Student: The target is a bacterial polyketide cyclase: MKNLSTEIVIAASPEKIWEVLLNFAEYPEWNPFIKIEGKPVVGTHLKNTMMLEGRSPQIFKPELLVVDAPNELRWLGKLFVSGLFDGEHYFLLEPIDEQHTRLVHGENFRGILVGILMKMIGENTRNSFERMNVALKRRVEEGQ

The starting design is a 77-residue minibinder: MTEIERRFYEKARKLSKSELRRLLRLFELGKKDPDDLLVFPFGGDPENASDDEVEGDVPVSPEFNAALEILRELIAQ

In silico complex, binder last:
Amino acid sequence: MKNLSTEIVIAASPEKIWEVLLNFAEYPEWNPFIKIEGKPVVGTHLKNTMMLEGRSPQIFKPELLVVDAPNELRWLGKLFVSGLFDGEHYFLLEPIDEQHTRLVHGENFRGILVGILMKMIGENTRNSFERMNVALKRRVEEGQ
Amino acid sequence: MTEIERRFYEKARKLSKSELRRLLRLFELGKKDPDDLLVFPFGGDPENASDDEVEGDVPVSPEFNAALEILRELIAQ
Repeated sequence: MKNLSTEIVIAASPEKIWEVLLNFAEYPEWNPFIKIEGKPVVGTHLKNTMMLEGRSPQIFKPELLVVDAPNELRWLGKLFVSGLFDGEHYFLLEPIDEQHTRLVHGENFRGILVGILMKMIGENTRNSFERMNVALKRRVEEGQ
Repeated sequence: MTEIERRFYEKARKLSKSELRRLLRLFELGKKDPDDLLVFPFGGDPENASDDEVEGDVPVSPEFNAALEILRELIAQ
């Protein structure tokens, strides 16, 4: 299993960040990388659309594993069948003080293809997570 | 065949032809621009791929190439 983890400090309470993070309908206004459709109910599947400039949109349907307001959002994506390339994607909101929260945004990777692919794309995946983190921070802080 | 290649073969041979073609397409996109591989959704459909396939490929690992050849062989069956 390989892990990729990023973090950022957001000047807001976990509850305010959570409101933006779970408002999937507004993602197109601030999130340049992903649209999310679905209900935030554990055991259901989301429809996630990855949007990269100059490339075809890609759709995946991860299963929600955790929706623990305002602390943790977690989902599991699988490439066709379990064990090829499984991505457990998570957002953790850790209060620092009443005005600041640490977002931990990462993914646990499992499967046969992880060793083959992560050498090629690990850095860009981290960069994509960090760009989403900055976009979320900006949205939350500017909407206060 | 390495252990990684053997394990990939065992999983891949259980996929449908449609799934194999989609996985092959994802690998082909990754050869042109590897930056797209992990940001692509699992089970995504690369329907708007460029007309110029495999042109300007980047170097990839021997394991990546072996996986490509396994996919091509399974699809040909």

How does it sit?

Tutor: Every structure and binding effect we discuss is computed, not measured. The binder's first two helices lie against target F80, V81, L84, I112 and L113, while its third and fourth cover the helical target residues I116, L117, M120, I121 and T125. Beside this largely nonpolar surface, binder D33 and D36 form salt bridges with target R55.

Student: The first round alters one of those bridging residues, in a binder loop. Should I expect D33→Q to boost binding?

Tutor: No, expect essentially no change. Glutamine hydrogen-bonds to target R55, which may compensate for the lost bridge. The start remains the running best.

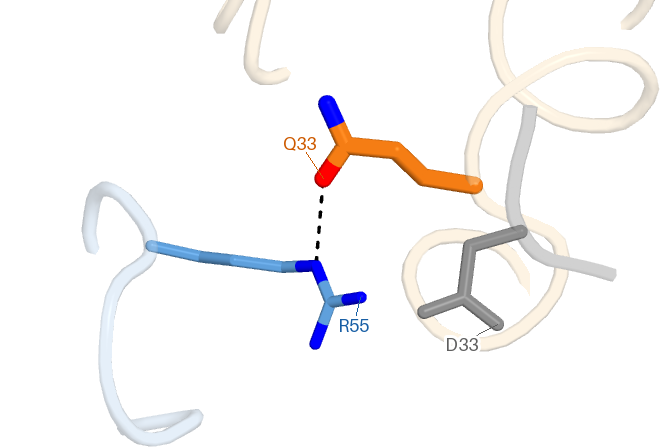
D33→Q beside target R55, with the old side chain gray, the new one orange and target residues blue. Here and below, any dashes link polar atoms that lie close in one sampled model; the text follows the consensus of the predictions, so the two can differ.

Student: Binder L23, in helix 2, rests against target F80. Does L23→H make this a better binder?

Tutor: No, a far worse one is predicted, with no reliable placement on the target. Histidine is probably too polar for this greasy patch.

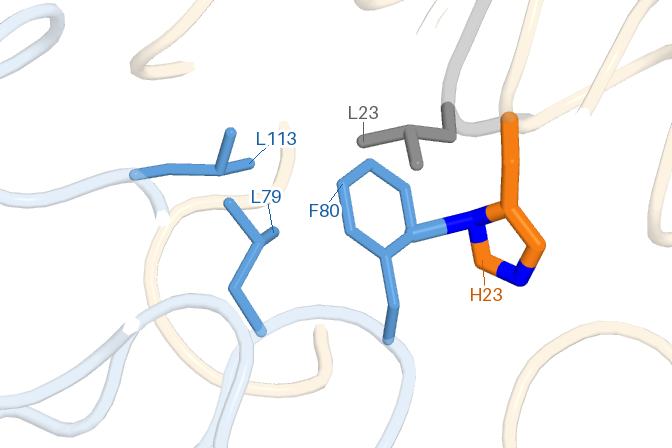
L23→H with target L79, F80 and L113.

Student: Binder E19, on the same helix, also touches target F80. Relative to the running best, is E19→R tighter or looser?

Tutor: Looser, by prediction. Its binding position is uncertain, so contacts offer no explanation, though the charge reversal may matter.

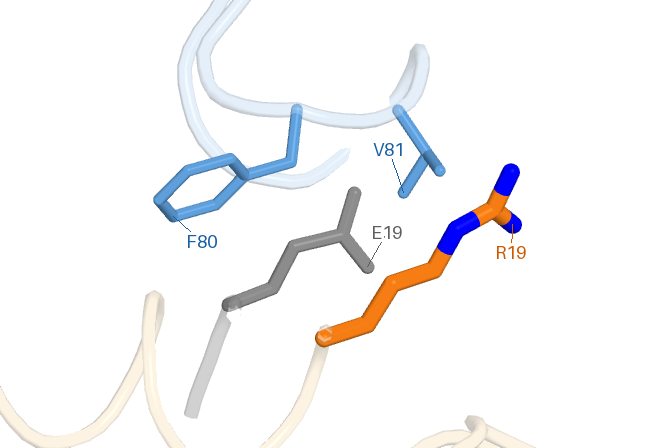
E19→R overlaid on the earlier pose, near target F80 and V81.

Student: In helix 4, binder F64 meets target I116, L117 and M120. I wonder whether F64→I makes a weaker binder.

Tutor: Yes, weaker in the model, and without a dependable pose. The smaller isoleucine may not span that patch as the ring does.

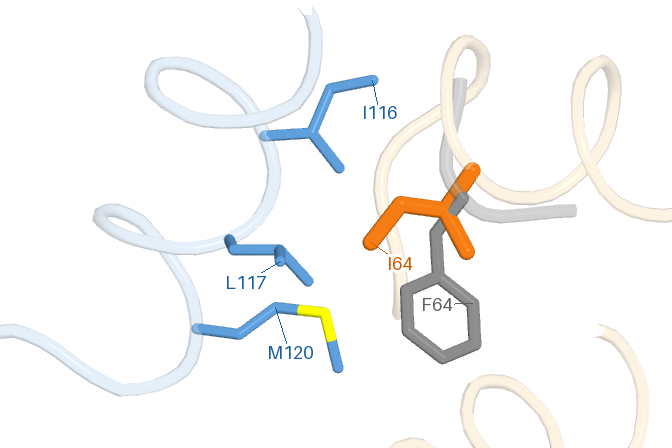
F64→I with target I116, L117 and M120.

Student: Binder F40, in helix 3, has no consistent target contact. Does F40→L compromise binding?

Tutor: No, it's a large predicted improvement and becomes the running best. Leucine nestles against target L79 and F85. Binder V39 now reaches target F60, and the backbones of binder P41 and F42 hydrogen-bond to target H89 and W75, respectively. A less bulky side chain seems to let this whole segment settle.

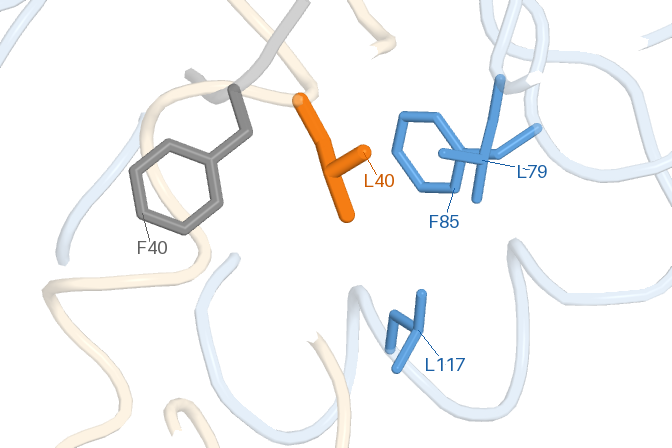
F40→L with target L79, F85 and L117, the old binder overlaid on the variant's pose.

Student: Binder loop residue E47 pairs backbones with target I59 and forms a salt bridge with target K61. Should I expect a boost from E47→N?

Tutor: No, expect about the same binding, so E47 stays. Asparagine gives up those contacts and only grazes target F80. Other contacts come and go, and gains such as binder V39 against target M50 may offset the losses.

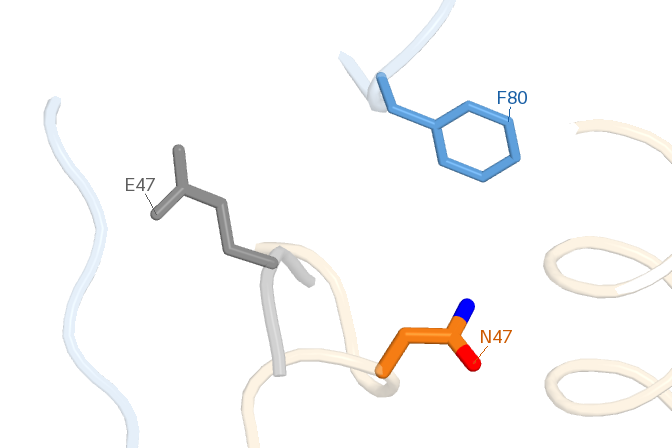
E47→N near target F80, the old binder overlaid on the variant's pose.

Student: Next door, binder P46 leans on target Q58. Does P46→Q make a better binder?

Tutor: No, a much worse one, computationally, with no trustworthy pose. Proline's rigidity may hold this loop in shape.

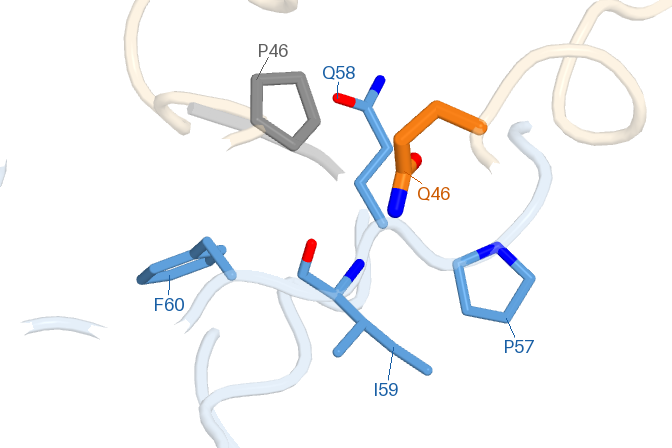
P46→Q overlaid on the earlier pose, with target P57, Q58, I59 and F60.

Student: Binder R22, in helix 2, lies against target F80. Is R22→Q tighter or looser than the running best?

Tutor: Neither; predicted affinity is about equal, and R22 stays. Glutamine still meets target F80, suggesting that this contact needs no charge. Some loop contacts disappear elsewhere at no apparent cost.

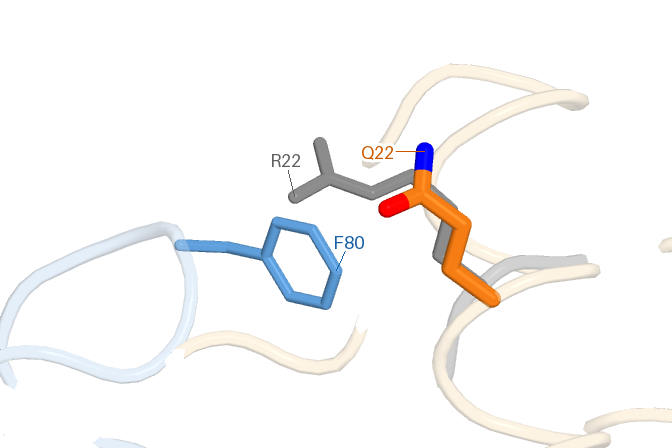
R22→Q beside target F80.

Student: Binder L23 now touches target L79 and F80. Might you tell me whether L23→Y weakens binding?

Tutor: Yes, the prediction is far weaker, and no clear pose emerges. As with histidine, a polar group, here the hydroxyl, may be unwelcome among nonpolar neighbors.

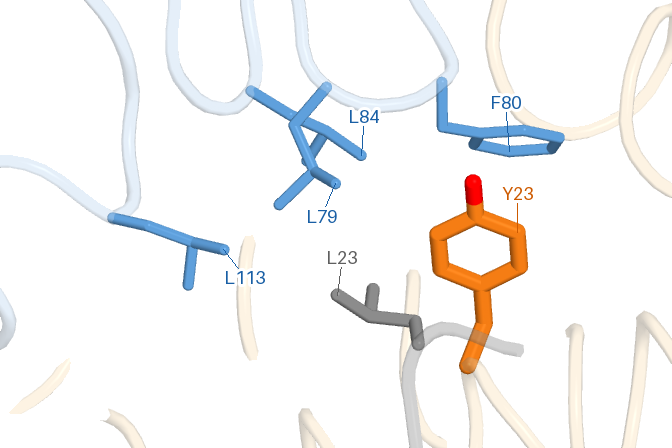
L23→Y with target L79, F80, L84 and L113.

Student: At that same leucine, does L23→F compromise binding relative to the running best?

Tutor: No, modelled binding improves greatly, and the mutation is carried forward. Phenylalanine keeps target L79 and F80 and adds L84 and L113, while several contacts shift elsewhere. It differs from tyrosine only by the hydroxyl, so the site appears to welcome a ring provided it is entirely nonpolar.

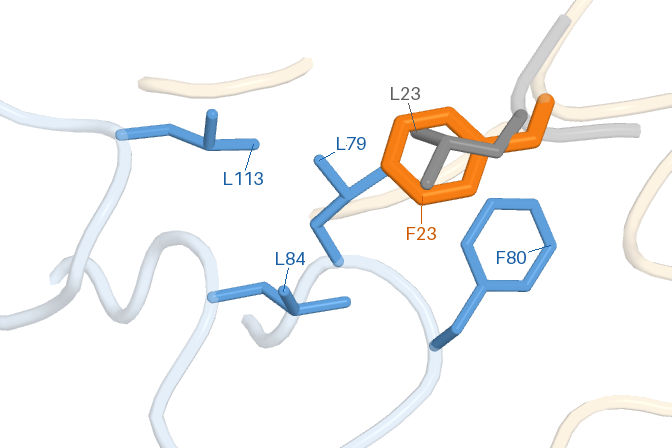
L23→F with target L79, F80, L84 and L113.

Student: Binder G43, in a loop, skims target F60, K61, P62, W75, G77 and K78. Should I expect G43→F to boost binding?

Tutor: No, expect a steep decline. The ring contacts target I34, N48, M50, F60 and W75, but binder F42 loses target F60 and binder E47 loses its salt bridge. The added bulk probably displaces well-placed neighbors.

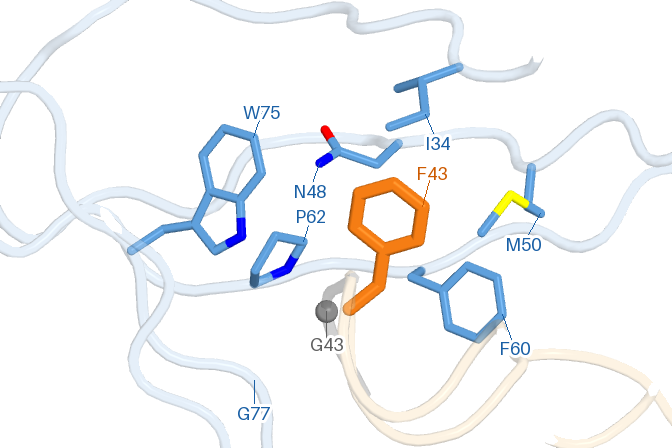
G43→F among target I34, N48, M50, F60, P62, W75 and G77.

Student: Binder L26, in helix 2, just brushes target L79. Does L26→M make a better binder?

Tutor: No, a worse one is predicted. Methionine engages target L79 more fully and binder N48 gains hydrogen bonds, while binder E47 stops packing against target I59. These contacts don't readily explain the decline.

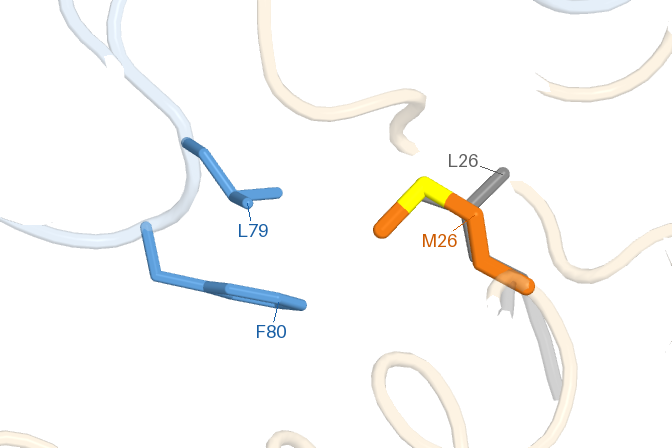
L26→M with target L79 and F80.

Student: Binder loop residue S61 lightly contacts target I116. Is the S61→R variant tighter or looser?

Tutor: Far looser in the model, with its placement unresolved. A long, positive side chain might crowd this spot or repel nearby target K119.

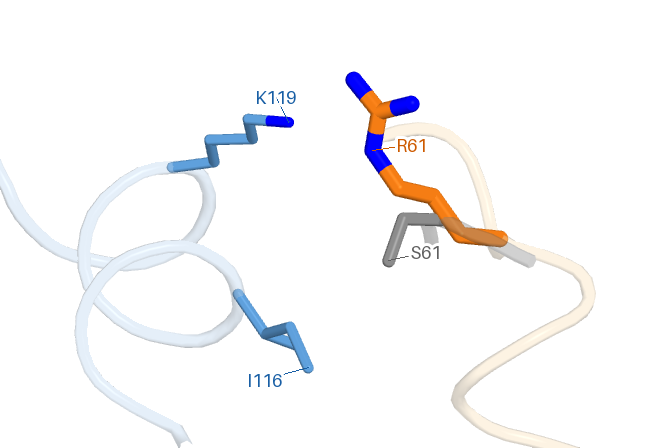
S61→R overlaid on the earlier pose, near target I116 and K119.

Student: Binder R7, in helix 1, rests on target I112. I wonder whether R7→G makes the binder weaker.

Tutor: Yes, much weaker, by prediction. Glycine scarcely reaches target I112, and binder D45, E47 and D52 lose contacts too. It likely both removes packing and loosens the helix.

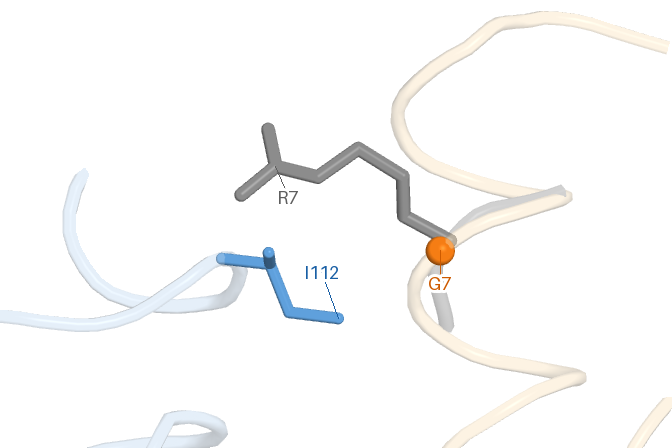
R7→G beside target I112.

Student: Binder L40 sits against target L79 and F85. Does L40→Y compromise binding?

Tutor: Yes, predicted binding suffers badly, leaving no credible pose. Since phenylalanine also fares far worse than leucine here, aromatic rings seem to fit poorly.

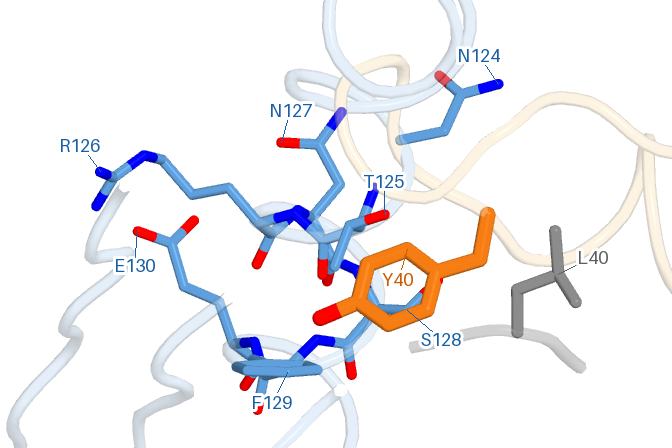
L40→Y overlaid on the earlier pose, with target residues N124 through E130.

Student: Binder D36, in helix 3, has a salt bridge to target R55. Should I expect D36→Y to boost binding?

Tutor: Yes, a boost is predicted, making this the running best. Tyrosine lies against target R55, and its backbone hydrogen-bonds to target Q58. Binder D35 also gains contact with that arginine, and binder F27 picks up target L79 and L113 as binder F23 releases the latter. Aromatic rings pair well with arginine, and D35 may take over the charge pairing.

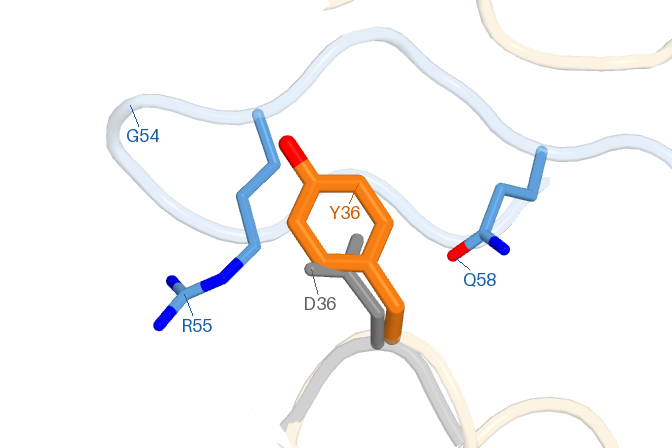
D36→Y with target G54, R55 and Q58.

Student: Binder loop residue D45 pairs backbones with target K78, touches target L79 and F80, and hydrogen-bonds to F80's backbone. Does D45→A make a better binder?

Tutor: No, it's predicted to be about the same, so D45 stays. Alanine loses the hydrogen bond to target F80 but keeps the packing and backbone pairing, which may be what matters.

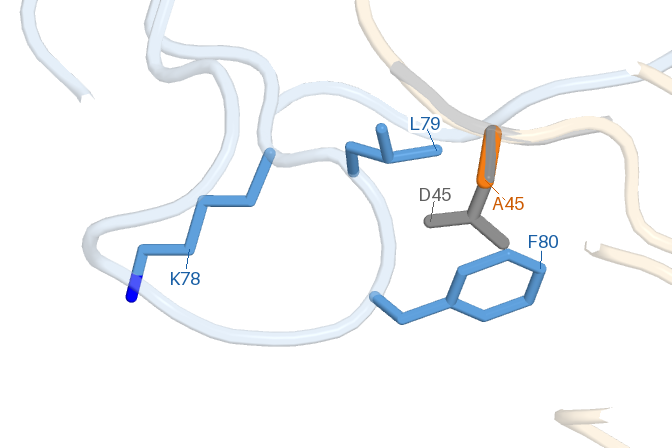
D45→A with target K78, L79 and F80.

Student: Which design is best overall?

Tutor: L23→F + D36→Y + F40→L, which has a confidently modelled interface and far better predicted binding than the start. Its sequence is: MTEIERRFYEKARKLSKSELRRFLRLFELGKKDPDYLLVLPFGGDPENASDDEVEGDVPVSPEFNAALEILRELIAQ

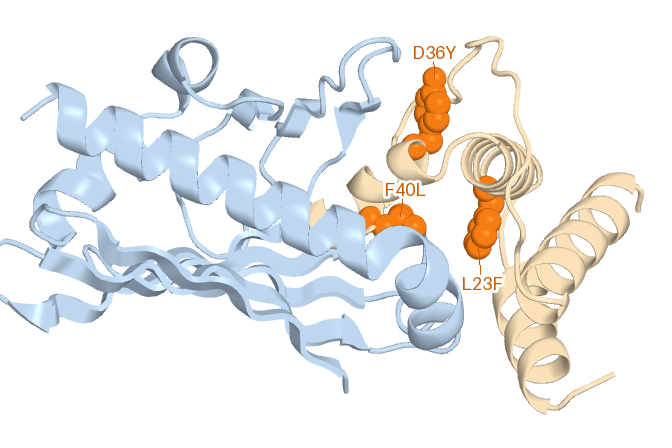
The final complex, with the target pale blue, the binder pale orange and the side chains that differ from the start as orange spheres.

Student: What does this target want from a binder?

Tutor: The predictions favor well-fitted nonpolar side chains on two surfaces. The target loop from L79 to F85 takes phenylalanine at binder position 23 and leucine at 40. The target helix bearing I116, L117 and M120 prefers phenylalanine to isoleucine at binder position 64. Binder V39, P41 and F42 add packing and backbone hydrogen bonds at the target's strands, apparently helped by a tiny glycine at 43 and a rigid proline at 46. Beside target R55, tyrosine is favored at binder position 36, with an acidic neighbor supplying a salt bridge.

Binder positions 22, 33, 45 and 47 each tolerate the neutral replacement tried. The predictions disfavor polar rings at binder position 23, aromatics at 40, bulk at 43, glycine at 7, methionine at 26 and arginine at 19 or 61. Extra contacts alone are not enough: a side chain seems to help when it suits its own site and leaves its neighbors well seated.